Client: One lysine, on a loop of the target, is surrounded by both chains of this antibody Fv. The target is a pyridoxamine 5'-phosphate oxidase family protein from Erysipelothrix, possibly one domain of it.

Target sequence: MFEWVTGNAELEIVTLSDRSLTLNQNAMVHFVDSQFVLVGFSDDGKVGIKPVTKRDLELNAYPKQNLHKISIGKGYAKINNRALCDLIASKINKPLDGQKVIAEYDDHQHTLVFDLDAINTKGVIG

Starting Fv: VH: QVQLVQSGAEVKKPGASVKVSCKASGYTYKNVFMHWVRQAPGQGLEWMGYILPSKGKPKYNEKFRGKATMTSDTSASTAYMELSSLRSDDTAVYYCARNVNNGPKDEYWGQGTTVTVSS VL: DIVMTQSPSTLSASVGDRVTITCKASQDIEKHLAWYQQKPGKAPKLLISDASTLQSGVPSRFSGSGSGTEFTLTISSLQPDDFATYFCQQEYILPLTFGQGTKLEIK

Here is the predicted structure of the unmutated complex.
């Protein structure tokens, strides 16, 4: 009896570049109604991307300076923010040049989460 | 195999409404975006919007806000687009299309539904 | 909205010719551009995604190039099956927009 492995078609993926974070279609479904997101870092090396709802904006639930724009394209969403990407690059001590990480949406926190350690799984010599 | 089968051609008078259906099969319907595209006779293609069936809330091209209403019946794996207050310039072929951004052969189109609006 | 402008509007060519269709975006869209082929009475067919990624089942005589604001679709040796209308589409930001189309006709 075989246990079948889940294929890449269902994975939520974040692509990290020097100027943007790109969410694939499976990841973007959590953000289709959002114009803004919050982006945060945990002490254990995780990044969280939280959709900001229209109701959150109407209620002024978050400081404006914490809001990052998210753009919706065909089959992806993009957060264009060089300062954010520079900060991520600094935390992993290497440049961002299209690295892909698997993310998971936490339904309880309403946050898409990925692990910075996954970017460093191959290690750097030198 | 993925199929999108649309409802048949419609002829309507100005001021009427029409509801086009798009029945999906061969994939998990609720978590894949369904897009609507129109093509007026002899003209190019215009993106009208999409709906994500699991969320039920469509996103419209602003040009068609108030003209088009996109809905979904997840239990029937069927997307709908209703056009209201029809005018002669609403005469077009209307397509539904599925887009999954995960490799080759991941985009499928319905056969199109011709809507003709004439006096 | 991003305006996509194709040229030429109509192209006459013979079997075996190399043809090139261009598409210009009104702003930088990176590589988020698709090319479609459409035959009369049929739905559009996706040929190329991400400016240059050939879709499965599409003949290798089709190729795409470009980034930013200018893109090209090239058919290296035109075959009888290639006479159709071609559209570019930007996929960078909603609303998605298409070029006005290029009709490729037999000479």

What holds that lysine?

Consultant: Target Lys74 forms salt bridges with HC Glu107 and LC Glu91 and hydrogen-bonds to LC Tyr36. HC and LC mark the binder's heavy and light chains, each numbered sequentially. Every structure and every shift in binding discussed here is a computed prediction, unconfirmed by measurement.

Client: How does LC L94R, in CDR-L3, compare with the start, our initial reference?

Consultant: It is a large predicted loss. Leucine lies against target Ile72, and their backbones hydrogen-bond. The variant cannot be placed reliably, so I can only infer that a long, charged side chain suits this hydrophobic contact poorly.

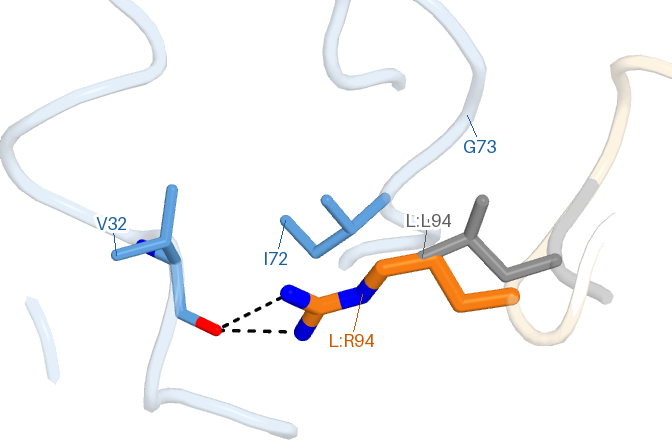
LC L94R near target Val32, Ile72 and Gly73, with the old side chain gray, the new one orange and target residues blue. Each close-up shows one of several predicted models, with close polar atoms joined by dashes; the text counts only contacts that most of the models share.

Client: And LC E91Q, in the same loop?

Consultant: It scores about level, so the reference stays. Glutamine gives up the salt bridge to target Lys74 but keeps the packing and backbone bonds, suggesting that this charge is dispensable.

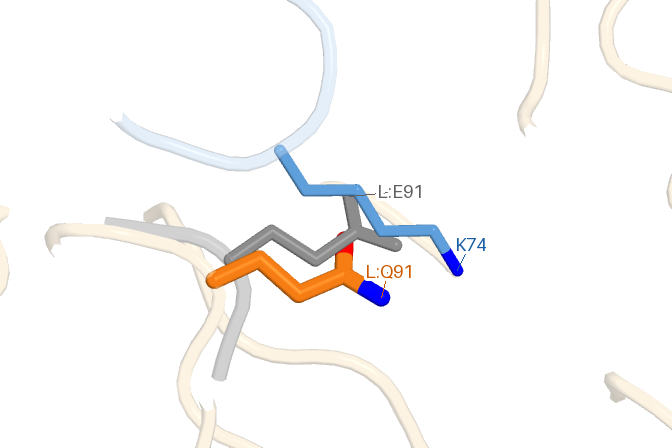
LC E91Q beside target Lys74.

Client: What about its neighbor, LC Y92M?

Consultant: That underperforms badly in silico. The tyrosine's backbone bonds to target Tyr76, while methionine yields no trustworthy complex. A backbone contact alone does not explain such sensitivity to the side chain.

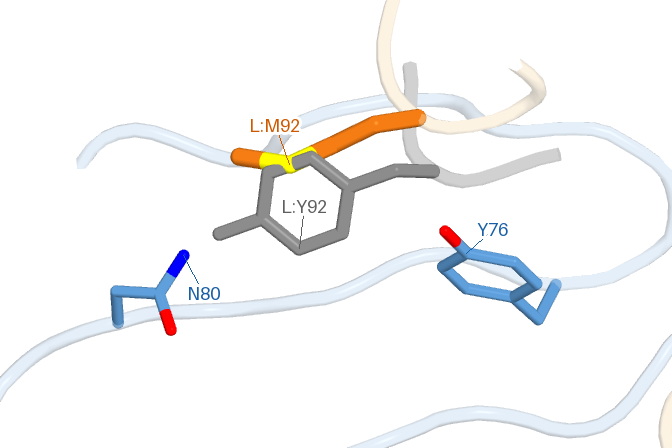
LC Y92M with target Tyr76 and Asn80.

Client: What does LC H32R do in CDR-L1?

Consultant: It brings a predicted gain and becomes the reference. Arginine still rests against target Tyr76, but loses histidine's hydrogen bonds to target Tyr76 and Lys78 and puts positive charge near that lysine. These contacts leave the gain unexplained.

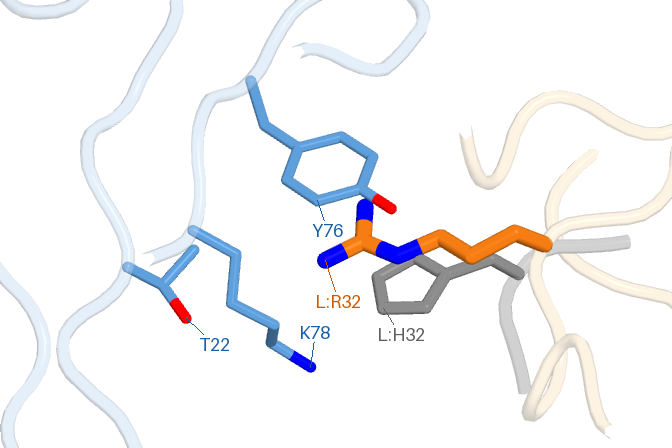
LC H32R with target Thr22, Tyr76 and Lys78.

Client: Suppose HC N102V, in CDR-H3, comes with LC Y92L?

Consultant: The pair is far inferior by the score, with no dependable structure. Valine cannot reproduce asparagine's side-chain hydrogen bonds to target Asn24 and the backbone of target Ala9. However, LC Tyr92 also goes, so either edit could be responsible.

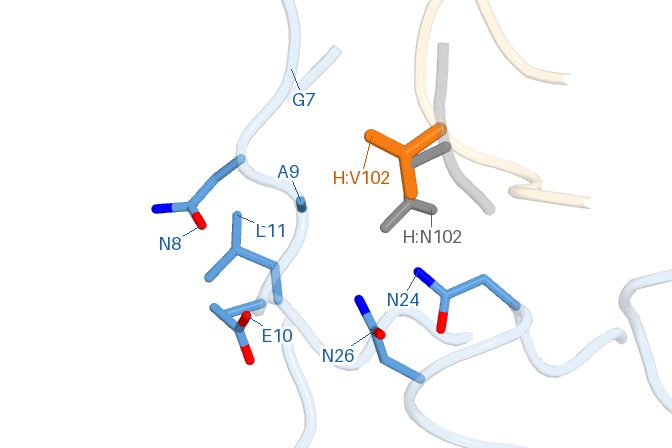
HC N102V near target Ala9, Asn24 and Asn26.

Client: And LC Y92N alone?

Consultant: A predicted loss. Asparagine keeps the backbone bond to target Tyr76 and adds a side-chain one, while HC Asn101 loses its bond to target Gln25. Since methionine and leucine also appear in losing variants, the aromatic ring may help shape this loop.

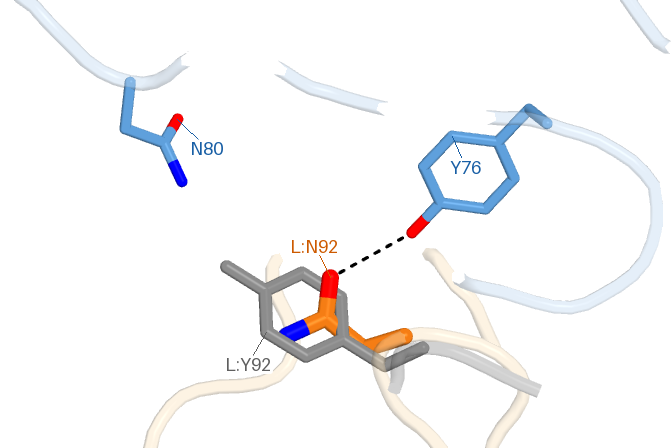
LC Y92N with target Tyr76 and Asn80.

Client: How does HC N102D fare?

Consultant: It roughly ties with the reference and is not kept. Aspartate makes no lasting contact, giving up the bonds to target Ala9 and Asn24, so those may contribute little overall.

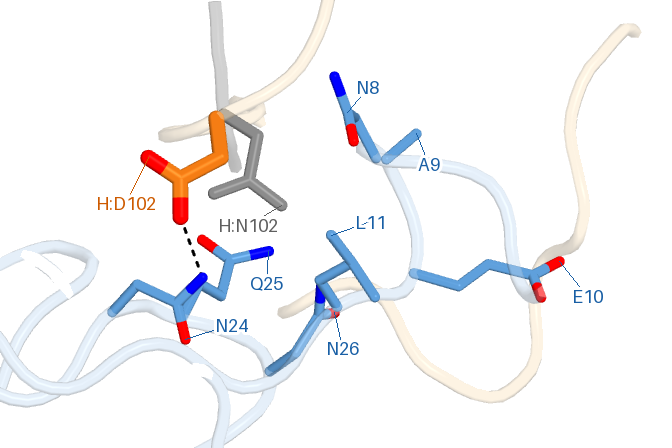
HC N102D near target Ala9, Asn24 and Gln25.

Client: What about HC K55M in CDR-H2 with HC N99R in CDR-H3?

Consultant: Together they give a large predicted loss, and the binder shifts position. HC residue 55 only grazes the target helix either way. HC Asn99 packs against target Lys74, where arginine brings a like charge. Repulsion is plausible, though neither edit is isolated.

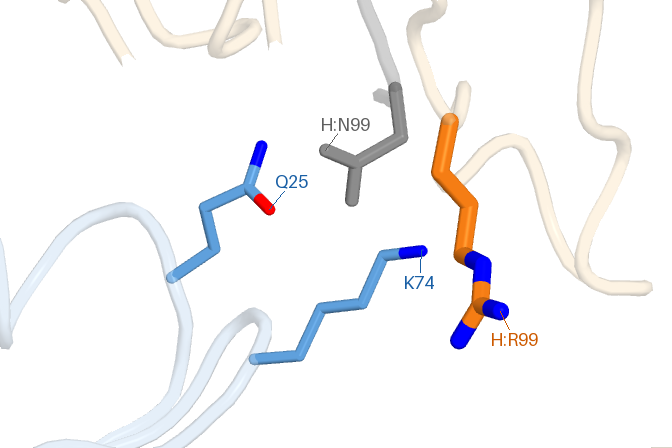
HC N99R with target Gln25 and Lys74.

Client: And HC V100D, also in CDR-H3?

Consultant: This variant outperforms the reference in silico and replaces it. Valine only brushes target Gln25, and aspartate has no stable partner on the target. HC Asn31 gains a backbone bond to that glutamine, so the benefit may be indirect.

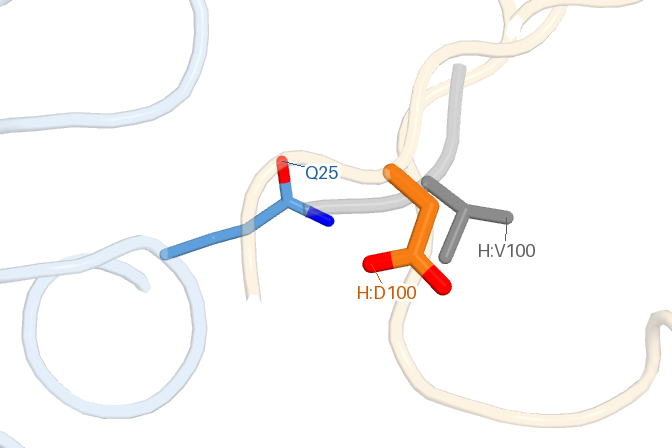
HC V100D near target Gln25.

Client: What follows from HC D100Y plus LC R32S?

Consultant: A large predicted loss. Serine is probably too short to replace arginine's packing on target Tyr76, and tyrosine trades charge for bulk in CDR-H3. The modelled complex is uncertain, and the two effects cannot be separated.

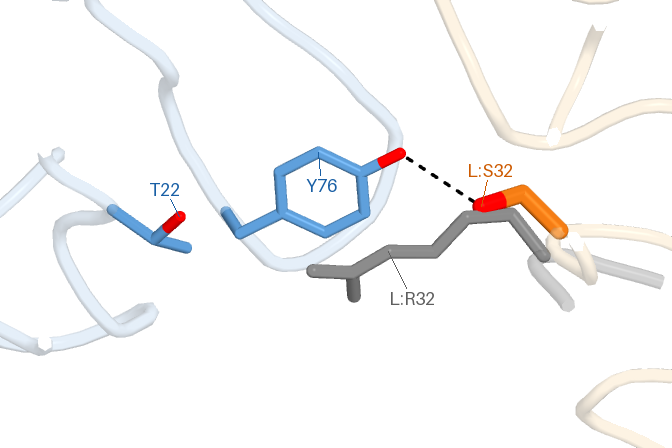
LC R32S with target Thr22 and Tyr76.

Client: How about HC N101P?

Consultant: It is inferior by the score. Proline packs more closely on target Gln25, but HC Asn31 and HC Asn102 lose hydrogen bonds to that residue, and the latter also to target Ala9. Proline's rigid backbone may distort CDR-H3.

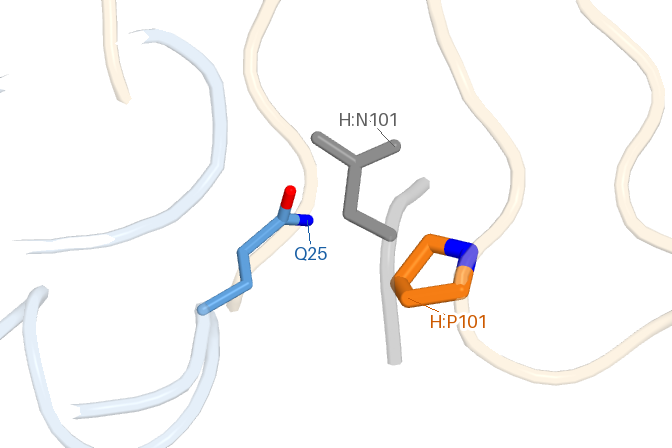
HC N101P beside target Gln25, with the old binder laid onto the new pose.

Client: And HC N102Y together with LC L94T?

Consultant: They underperform in silico. Tyrosine lies against target Ala9 and Asn26 and bonds to the latter, but lacks asparagine's bonds to the target backbone. Threonine keeps the backbone pairing with target Ile72 while exchanging hydrophobic packing for a hydrogen bond. Either trade could be costly.

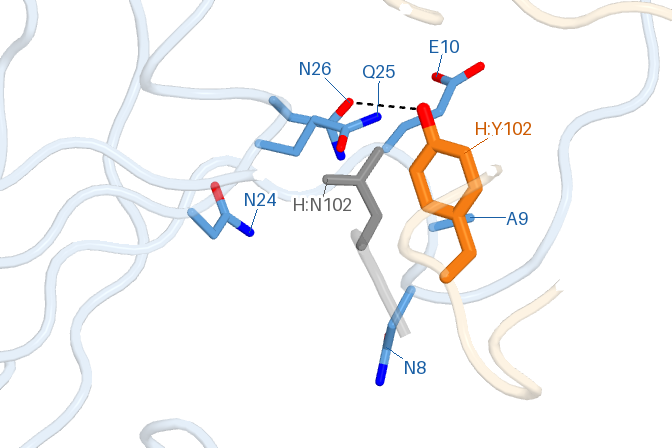
HC N102Y among target Ala9, Gln25 and Asn26.

Client: What happens with HC L52Y, in CDR-H2?

Consultant: The result is a predicted loss. Both side chains touch target Val29, but HC Phe33 leaves target Val32, and hydrogen bonds to target Gln25 disappear. The larger ring may disturb the fit along the helix.

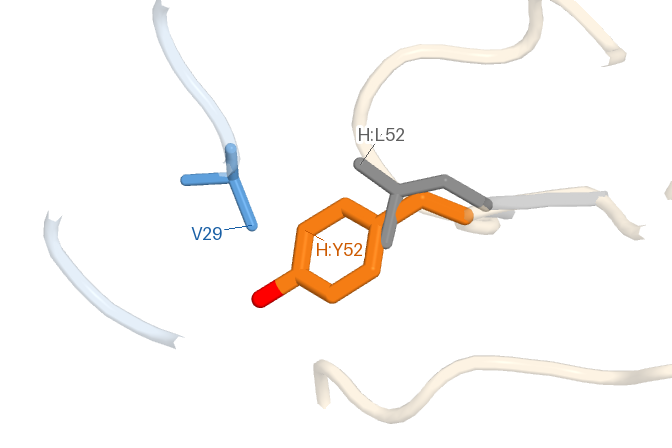
HC L52Y beside target Val29.

Client: And HC E107Y, in CDR-H3?

Consultant: By the score it is far inferior. The salt bridge to target Lys74 becomes mere packing, and bonds to target Gln25 go too. The enclosed lysine probably needs a countercharge here.

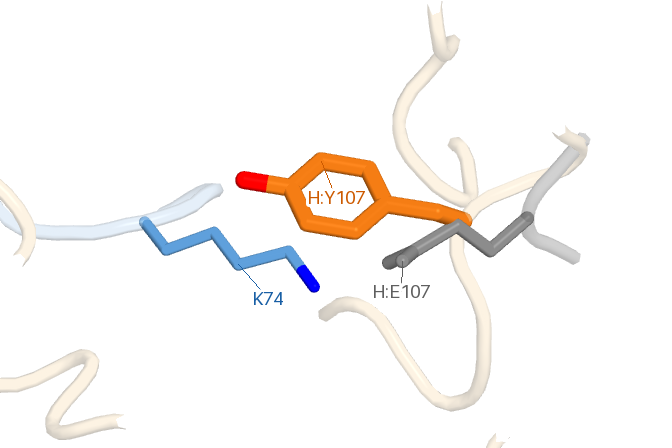
HC E107Y beside target Lys74.

Client: What of LC R32F with LC Q89D?

Consultant: That variant underperforms in silico. Phenylalanine packs against target Lys78 as well as Tyr76, while LC residue 89, in CDR-L3, hardly reaches target Lys74 before or after. The contacts offer no clear cause.

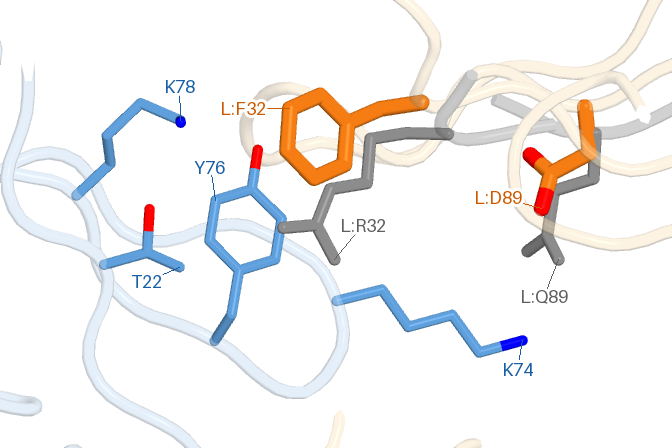
LC R32F and LC Q89D with target Thr22, Lys74, Tyr76 and Lys78.

Client: And HC Y27F, in CDR-H1, with LC E91Q?

Consultant: This pair is superior by the score and becomes the reference. Neither ring at HC position 27 steadily touches the target, and glutamine again drops the salt bridge to target Lys74. HC Asn31 gains a bond to target Asn26 and HC Leu52 reaches target Val32, although HC Asn102 loses bonds. LC E91Q alone is neutral in a different background, so the credit remains unassigned.

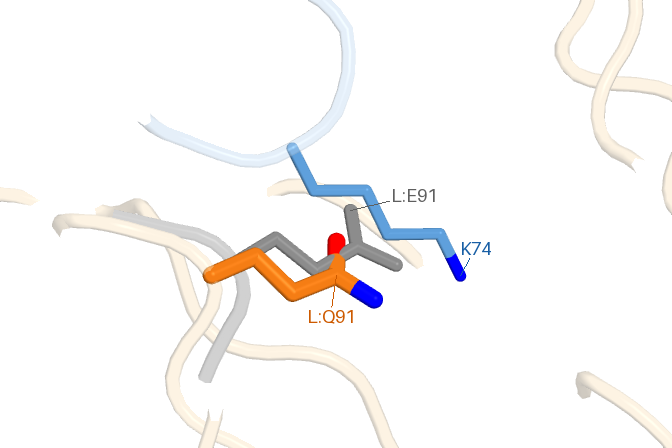
LC E91Q beside target Lys74.

Client: Which design is best overall?

Consultant: The one carrying HC Y27F, HC V100D, LC H32R and LC E91Q, a large predicted gain over the start.

Its sequence: VH: QVQLVQSGAEVKKPGASVKVSCKASGFTYKNVFMHWVRQAPGQGLEWMGYILPSKGKPKYNEKFRGKATMTSDTSASTAYMELSSLRSDDTAVYYCARNDNNGPKDEYWGQGTTVTVSS VL: DIVMTQSPSTLSASVGDRVTITCKASQDIEKRLAWYQQKPGKAPKLLISDASTLQSGVPSRFSGSGSGTEFTLTISSLQPDDFATYFCQQQYILPLTFGQGTKLEIK

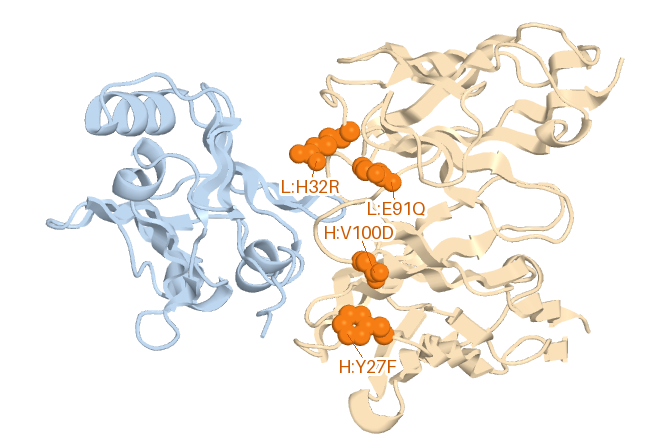
The whole final complex, target pale blue and binder pale orange, with side chains that differ from the start as orange spheres.

Client: So what does this target want from a binder?

Consultant: The predictions favor enclosing target Lys74 with acidic HC Glu107, neutral HC Asn99 and the hydroxyl of LC Tyr36, while LC position 91 accepts glutamate or glutamine. They favor hydrophobic LC Leu94 against target Ile72, with LC Tyr92 and LC Arg32 beside target Tyr76. HC Phe33 and HC Leu52 cover target Val29 and Val32, and aspartate is preferred at HC position 100 despite lacking a steady contact.

They argue against replacing LC Tyr92, placing arginine at LC position 94, tyrosine at HC position 52 or 107, or proline at HC position 101, and, less certainly, adding positive charge near target Lys74.